Target, the S4 domain-containing protein YaaA from Bacillota: MTNEIKIDTEFIKLEQLLKLASIVDSGGIAKMIIQDELIKVNGEIETRRGRKLYPGDIVEYQGEIFFIK

Starting antibody Fv: VH: QVQLVQSGAEVKKPGSSVKVSCKASGYDIEYYVHSWVRQAPGQGLEYLGYINPYKGEANYNEKFKGRVTITADKSTSTAYMELSSLRSEDTAVYYCARAYHTGGRLTAATVWGQGTMVTVSS VL: DVVMTQSPLSLPVTLGQPASISCRSSQSLLDEDGDIFLNWFQQRPGQSPRRLIYKGSSRASGVPDRFSGSGSGTDFTLKISRVEAEDVGVYYCMQGLELPVTFGQGTKLEIK

Here is the predicted structure of the unmutated complex.
């Protein structure tokens, strides 16, 4: 399942994506998920909350795919 | 599960063209970059270019610009590479590979096709 | 183009002994966000390349822990702690920071 996430800015941060996509309600939970190595960005584990995501990037969480557009 | 299967070996004469297909399964090709790399017998790996099916844009190594065309057909989940004006030095195994787009840059190819031998002989 | 230089180009190793392969890039492979665009691939005889290491030091899924990557900026190393018969093949470093993507010349690992 691939979910397209449209952004109006040059980029968004990974923690902002998790809130925007309704994966989490809070930054605290976002931080926990990211630091526990549960998120891949472009096929690679990402542990930085502030990872910049640009159009074309792919985020994976629990079998869900989020494509930034 | 995720797989790239390429078309079979080809024998071509100099001056002709070859078009290699790369069928993807297990994912939607629209969201991934597909690159092409070749390897002449006994030689190293050489990058040809990639297609971004989402944007419909291709990028080519300047060494091959003008002779190489890379495309994708989303409806058949297939990427293509066509090389024209073939020469004997184009004899190589041609690989397709799935990669990721990161801020205008390619990450490492994570899935590779089995390779397609193209032999150019007079 | 970014030039990737591997050494050695030929690496005969006694079974069970360690192996080390060096890769140097003509420019830093670290981007402004701290990401490293250096990858290592293994190509066994007659097979497609397979990714071993990404981001300079992270093992790809399914890669045995006897493979490790290290390095920074322009100097990178792939190590195999104890070489096994299945490790025979050619090893390539690759950079994806600048287009065109470029590879090292390859290091042929053989059991002597």
């Amino acid at each position: 399942m691939t979910n397209e996430i449209k952004i109006d800015t040059e980029f968004i941060k990974l923690e902002q994506l998790l809130k925007l996509a309704s994966i989490v309600d809070s930054g605290g939970i976002a931080k926990m998920i990211i630091q526990d190595e549960l998120i891949k960005v472009n096929g690679e584990i990402e542990t930085r909350r502030g990872r910049k995501l640009y159009p074309g990037d792919i985020v994976e969480y629990q079998g869900e795919i989020f494509f930034i557009k | 599960q995720v797989q790239l299967v390429q078309s079979g070996a080809e024998v071509k004469k100099p001056g002709s063209s070859v078009k290699v297909s790369c069928k993807a399964s297990g994912y939607d090709i629209e969201y991934y970059v597909h690159s092409w790399v070749r390897q002449a017998p006994g030689q190293g790996l050489e990058y040809l270019g990639y297609i971004n099916p989402y944007k419909g844009e291709a990028n080519y190594n300047e060494k091959f610009k003008g002779r190489v065309t890379i495309t994708a057909d989303k409806s058949t989940s297939t990427a293509y590479m066509e090389l024209s004006s073939l020469r004997s030095e184009d004899t190589a195994v041609y690989y397709c590979a799935r990669a990721y787009h990161t801020g205008g840059r390619l990450t490492a190819a994570t899935v590779w096709g089995q390779g397609t031998m193209v032999t150019v002989s007079s | 183009d970014v030039v990737m230089t591997q050494s050695p180009l030929s690496l005969p190793v006694t079974l069970g002994q360690p192996a080390s392969i060096s890769c140097r890039s003509s420019q830093s492979l670290l981007d402004e966000d701290g990401d490293i665009f250096l990858n290592w691939f293994q190509q066994r005889p007659g097979q497609s390349p397979r990714r071993l290491i990404y981001k300079g030091s992270s093992r790809a899924s399914g890669v045995p822990d006897r493979f490790s990557g290290s390095g920074s900026g322009t100097d990178f190393t792939l190590k195999i702690s104890r070489v096994e018969a299945e490790d025979v093949g050619v090893y390539y470093c690759m950079q994806g920071l600048e287009l065109p993507v470029t590879f090292g010349q390859g290091t042929k690992l053989e059991i002597k």

The site has a strand surface, where target Ile58 and Phe67 lie near Thr2 and Glu4, and a polar loop region spanning Asn42 to Pro55. The loops mix acidic Glu44 and Glu46 with basic Arg48, Arg51 and Lys52. At the start, VH tyrosines cover the strands while VL faces the charges. Numbering is sequential along each chain.

All structures and binding outcomes here are computed, and none is measured. Each round is compared with the working design, the best so far.

Round 1 changes VH tyrosine 31 to valine, and computed binding drops sharply. The tyrosine rests against target Thr2, Glu4 and Phe67 and hydrogen-bonds to Glu4, whereas the variant cannot be reliably placed on the target. Valine is hydrophobic but probably too short to cover this patch, and its side chain cannot hydrogen-bond. Tyrosine stays.

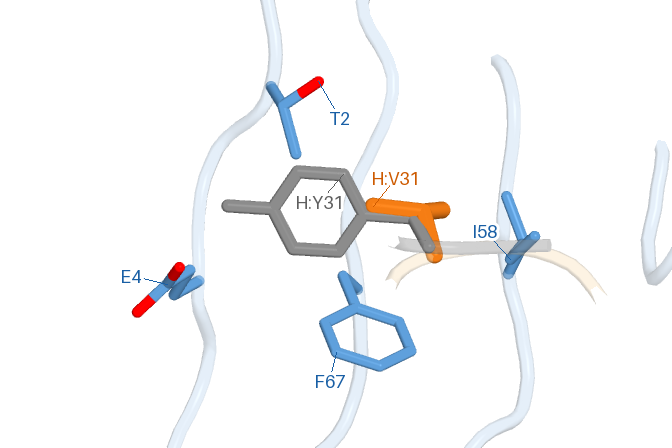
VH tyrosine 31 to valine, with the old side chain gray, the new one orange, and target Thr2, Glu4, Ile58 and Phe67 blue. Each close-up shows one of several predicted models, with close polar atoms joined by dashes; the text goes by what most predictions agree on, which may be fewer bonds.

Round 2, VL aspartate 33 to glutamate, scores about level with the working design. Either residue forms a salt bridge with target Lys52 and a backbone hydrogen bond to Arg48. The charge is preserved and the extra length seems tolerated, but without a gain, aspartate remains.

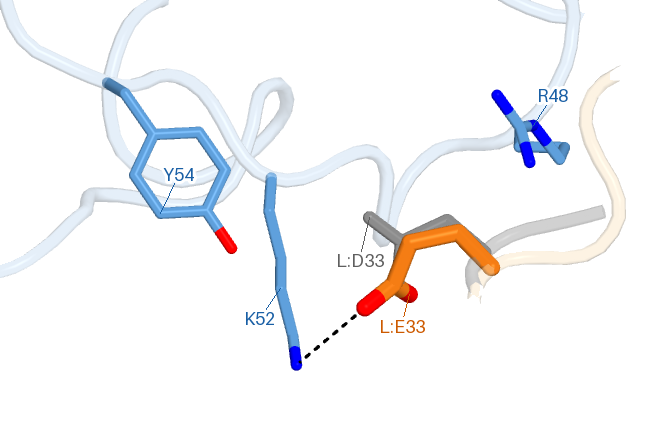
VL aspartate 33 to glutamate, beside target Arg48, Lys52 and Tyr54.

Round 3 takes VL lysine 55 to tyrosine, with little change in computed binding. Lysine lies against target Glu44 but near the like charge of Arg51; tyrosine only grazes Arg51. Hydrogen bonds appear from VL Asp33 to target Tyr54 and from VL Ser61 to target Glu44, while VH Tyr100 loses contact with target Gly43. Gains and losses may cancel, and lysine is retained.

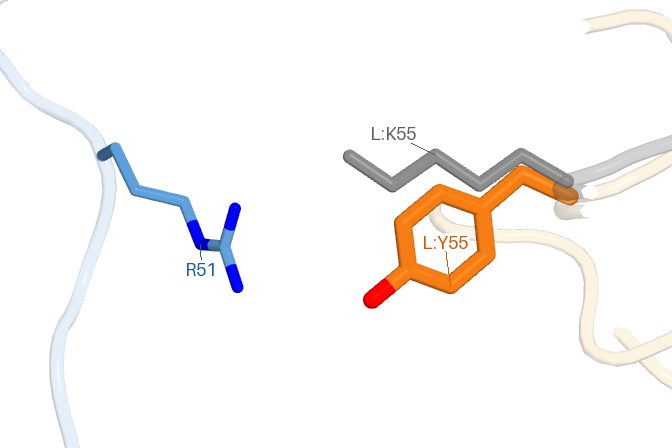
VL lysine 55 to tyrosine near target Arg51, with the old binder overlaid on the new pose.

Round 4 combines VH tyrosine 31 to threonine with VH tyrosine 54 to serine. The variant is expected to be a much weaker binder and is set aside. Both rings had contacted target Phe67, and without them no dependable pose emerges. Given round 1, losing VH Tyr31 could suffice, though the effects are not separated.

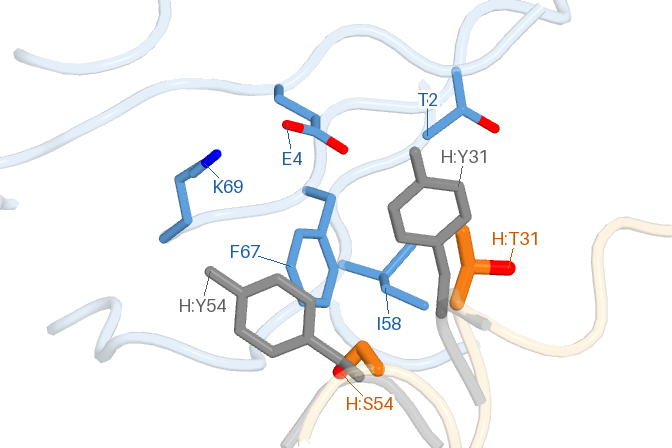
VH tyrosine 31 to threonine and tyrosine 54 to serine, overlaid on the earlier pose near target Glu4 and Phe67.

In round 5, VH tyrosine 32 to lysine scores far below the working design. The ring had covered target Ile58, and the variant's placement is uncertain. A flexible, charged side chain is probably a poor partner for that hydrophobic surface, so tyrosine stays.

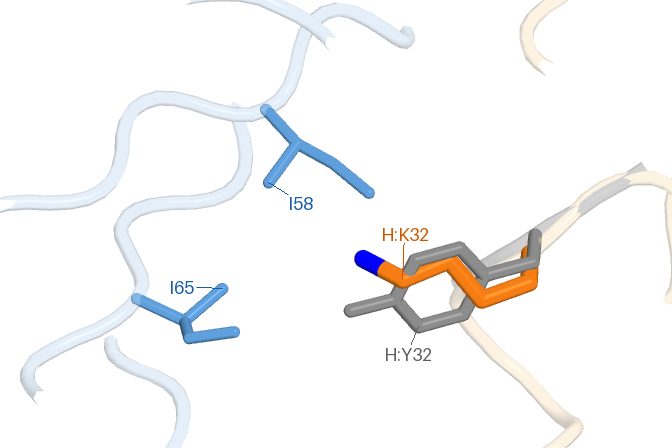
VH tyrosine 32 to lysine, overlaid on the earlier pose beside target Ile58 and Ile65.

Round 6 changes VH tyrosine 54 to asparagine, and computed binding holds steady. Asparagine still touches target Phe67, suggesting that this contact does not require a ring. The working design is unchanged.

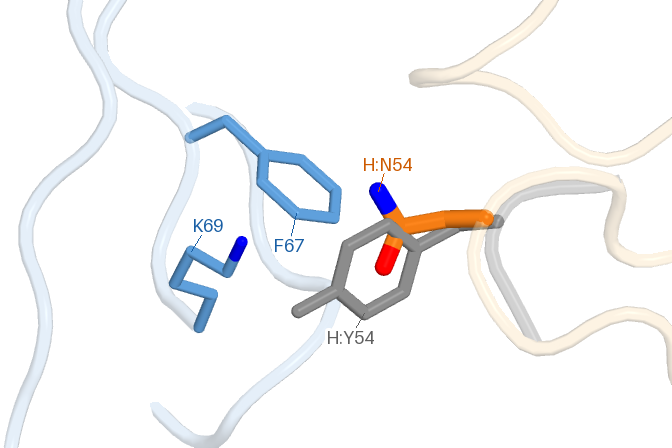
VH tyrosine 54 to asparagine, with target Phe67 and Lys69.

Round 7, VL lysine 55 to arginine, scores about the same and is not kept. Arginine trades contact with target Glu44 for a salt bridge to Glu46, but sits near positive Arg48 as well as Arg51. Attraction and repulsion plausibly offset each other here.

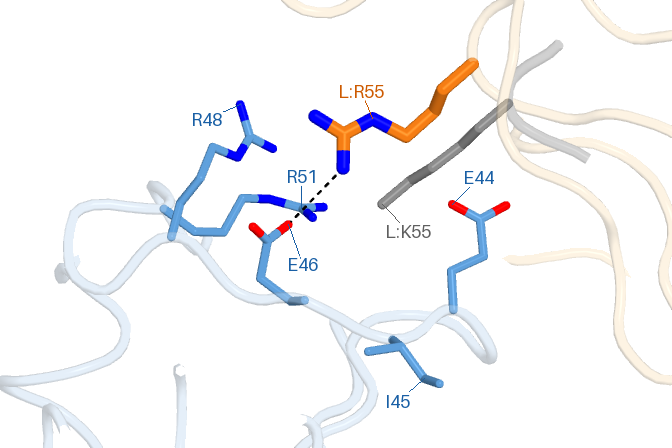
VL lysine 55 to arginine, among target Glu44, Glu46, Arg48 and Arg51.

Round 8 takes VH tyrosine 31 to asparagine, and computed binding falls steeply. The fit against target Thr2, Glu4 and Phe67 gives way to an unreliable pose. Neither a small polar nor a small hydrophobic residue replaces tyrosine, which stays; its broad ring and hydroxyl likely suit this mixed patch.

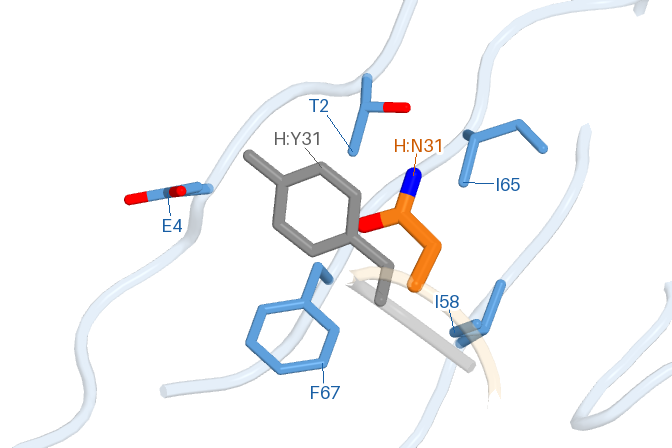
VH tyrosine 31 to asparagine, overlaid on the earlier pose near target Thr2, Glu4 and Phe67.

Round 9 pairs VH tyrosine 54 to isoleucine with VH threonine 107 to asparagine, and scores far below the working design. Previously the tyrosine met target Phe67 and the threonine only brushed Asn42 and Glu44. The variant has no trustworthy pose, and those modest contacts do not explain so large a loss. Both substitutions are dropped, with the cause unresolved.

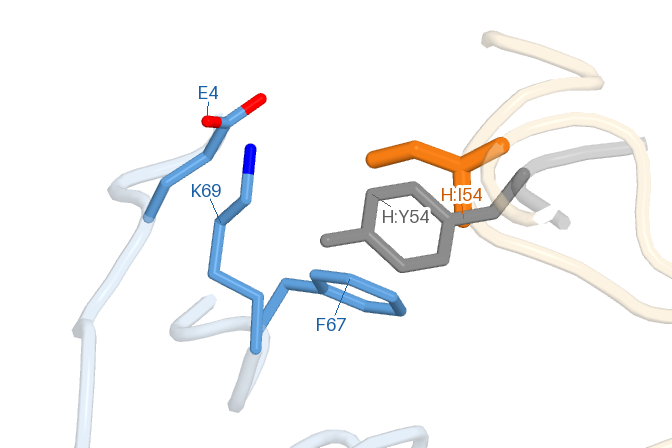
VH tyrosine 54 to isoleucine, with target Glu4, Phe67 and Lys69.

In round 10, VH tyrosine 54 to phenylalanine leaves computed binding essentially unchanged. The ring keeps target Phe67 and also reaches Pro55, Gly56 and Lys69, while VH Glu30 no longer sits near the like charge of target Glu4. Broader contact brings no evident benefit, so tyrosine remains.

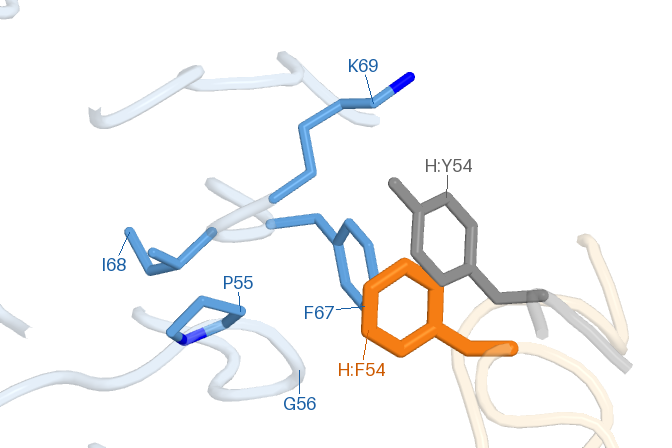
VH tyrosine 54 to phenylalanine, with target Pro55, Gly56, Phe67 and Lys69.

Round 11 changes VH glycine 103 to arginine, and computed binding rises sharply. Glycine made no lasting contact, whereas arginine extends from CDR-H3 to lie against target Tyr54 and hydrogen-bond to it. Its long side chain and flat guanidinium group probably suit that aromatic surface. VL Asp33 also gains a hydrogen bond to target Tyr54, VH Thr107 settles against target Glu44, and VH Glu30 is no longer close to target Glu4. This becomes the working design.

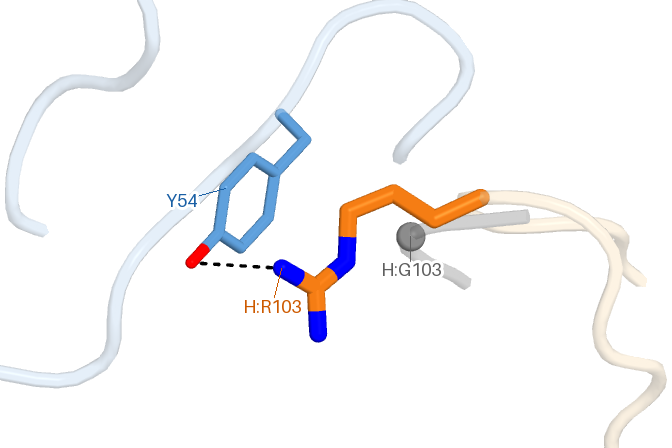
VH glycine 103 to arginine, beside target Tyr54.

Round 12, VL aspartate 35 to tryptophan, is expected to give a much weaker binder. Tryptophan touches target Arg51 and removes a like charge near Glu46, but forfeits the salt bridge to Arg48. Also lost are the hydrogen bonds from VL Asp33 to target Arg48 and VH Arg103 to target Tyr54, plus VH Thr107's contact with target Glu44. The bulky ring may unsettle the wider interface. Aspartate stays.

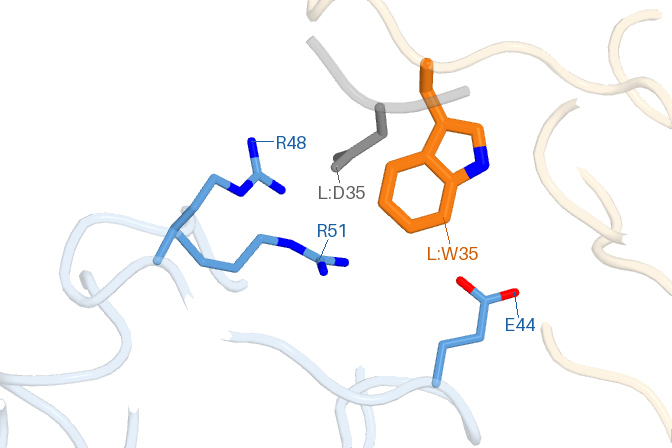
VL aspartate 35 to tryptophan, with target Glu44, Arg48 and Arg51.

Round 13 takes VH histidine 101 to alanine, which scores above the working design and is carried forward. Both residues merely skim target Gly56 and Asp57, so the contacts do not explain the gain.

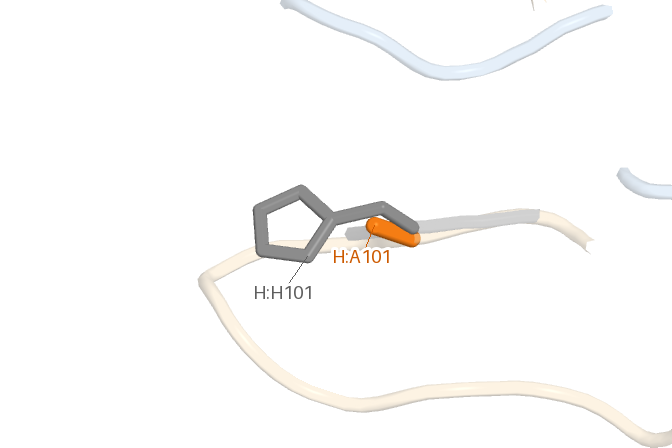
VH histidine 101 to alanine, with no target residue near enough to draw.

Round 14 changes VH threonine 107 to arginine, and computed binding hardly moves. Arginine keeps contact with target Glu44, adds a salt bridge to it and reaches Asn42, but also approaches positive Arg51. As in round 7, a neighboring like charge may cancel the benefit. Threonine is retained.

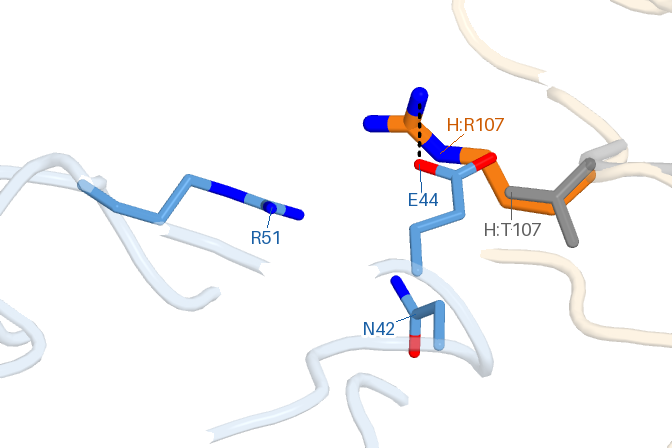
VH threonine 107 to arginine, with target Asn42, Glu44 and Arg51.

Round 15 combines VH tyrosine 100 to isoleucine with VH arginine 103 to serine. Computed binding goes far down. Isoleucine keeps target Asn42 and Ile58 but loses Gly43, while serine scarcely reaches target Tyr54. Hydrogen bonds from VL to the target backbone at Gly43 and Ile45 also disappear. Round 11 suggests that losing arginine matters, but its share is unknown. Neither substitution is kept.

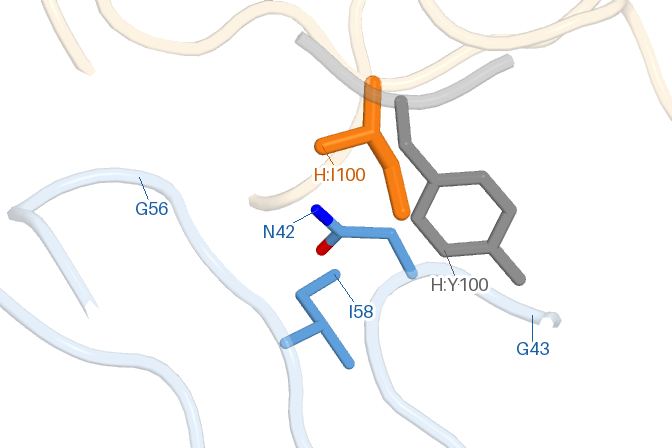
VH tyrosine 100 to isoleucine, with target Asn42, Gly43, Gly56 and Ile58.

In round 16, VH tyrosine 31 to asparagine and VH tyrosine 100 to asparagine together score far below the working design. VH Asn31 hydrogen-bonds to target Thr2 and touches Phe67 but loses Glu4. VH Asn100 hydrogen-bonds to target Asn42 but loses Gly43 and Ile58. The new polar contacts apparently cannot replace the rings' coverage, and both tyrosines stay.

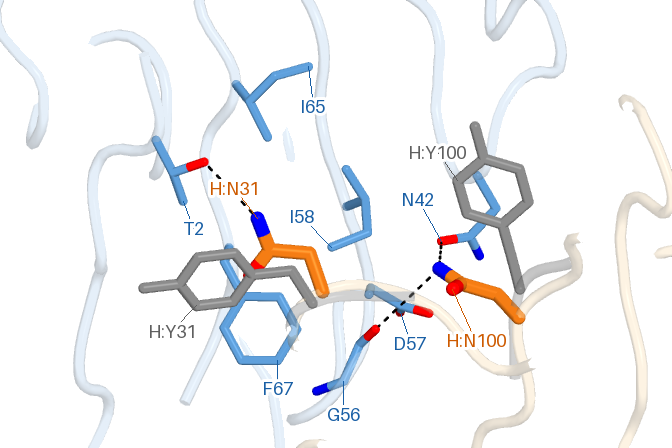
VH tyrosines 31 and 100 to asparagine, with target Thr2, Asn42, Ile58 and Phe67.

Round 17 pairs VH alanine 109 to glycine with VL alanine 60 to aspartate. The variant is expected to be a stronger binder, and both are adopted. Neither position contacts the target consistently, before or after. However, VH Thr102 gains packing against target Tyr54 and Asp57, and VH Thr107 against target Asn42. CDR-H3 may be settling differently, though neither substitution can be credited alone.

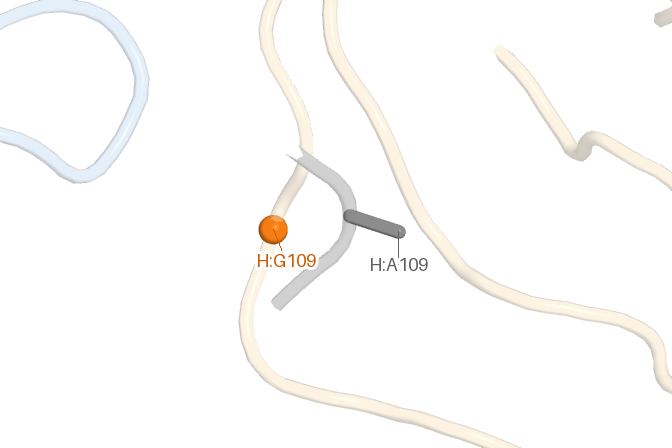
VH alanine 109 to glycine, with no target residue near enough to draw.

Round 18 joins VH alanine 101 to lysine with VH threonine 102 to asparagine, and computed binding drops heavily. Lysine, like alanine, only grazes target Gly56. Asparagine keeps the hydrogen bond to target Asp57 and adds one to the Pro55 backbone, but loses threonine's packing against target Tyr54. VL Asp33 also stops packing against that ring, and VH Thr107 loses target Asn42. Reduced packing may contribute, although the lysine could too. Both are discarded.

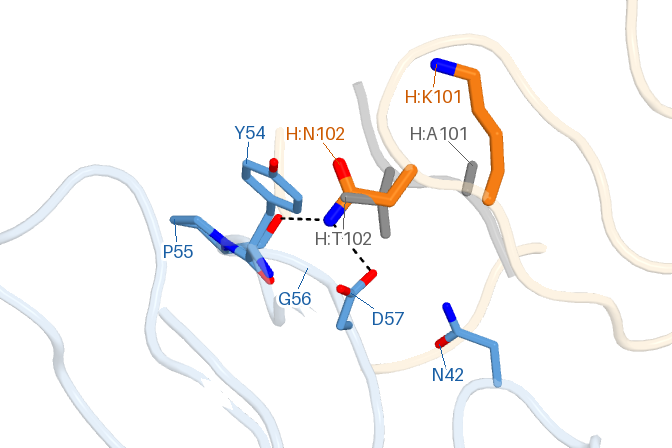
VH alanine 101 to lysine and threonine 102 to asparagine, with target Tyr54, Pro55, Gly56 and Asp57.

The best design overall comes from round 17 and carries VH Ala101, Arg103 and Gly109 with VL Asp60. It scores far above the start, and its interface is predicted with confidence.

Final sequence: VH: QVQLVQSGAEVKKPGSSVKVSCKASGYDIEYYVHSWVRQAPGQGLEYLGYINPYKGEANYNEKFKGRVTITADKSTSTAYMELSSLRSEDTAVYYCARAYATRGRLTAGTVWGQGTMVTVSS VL: DVVMTQSPLSLPVTLGQPASISCRSSQSLLDEDGDIFLNWFQQRPGQSPRRLIYKGSSRDSGVPDRFSGSGSGTDFTLKISRVEAEDVGVYYCMQGLELPVTFGQGTKLEIK

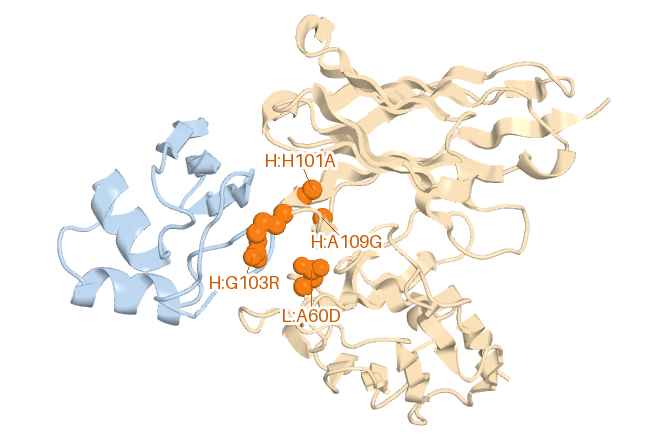
The final complex, with the target pale blue, the binder pale orange and side chains that differ from the start as orange spheres.

The predictions favor aromatic cover on this target's strands: VH Tyr31 over target Thr2, Glu4 and Phe67, and VH Tyr32 over Ile58. VH Tyr100 probably belongs with them, though it is only changed in pairs. Around target Tyr54, they favor a long side chain that both packs and hydrogen-bonds, as VH Arg103 does, with VH Thr102 alongside. The basic loop residues suit acidic partners: aspartate at VL 35 for target Arg48, and aspartate or glutamate at VL 33 for target Lys52. Alanine is preferred to histidine at VH 101, and VH Gly109 with VL Asp60 helps as a pair.

VH 54 tolerates asparagine or phenylalanine, while new salt bridges from VL 55 or VH 107 bring no computed gain amid the target's mixed charges. The predictions argue against shrinking VH 31, placing lysine against target Ile58, or replacing the acid at VL 35 with a bulky ring.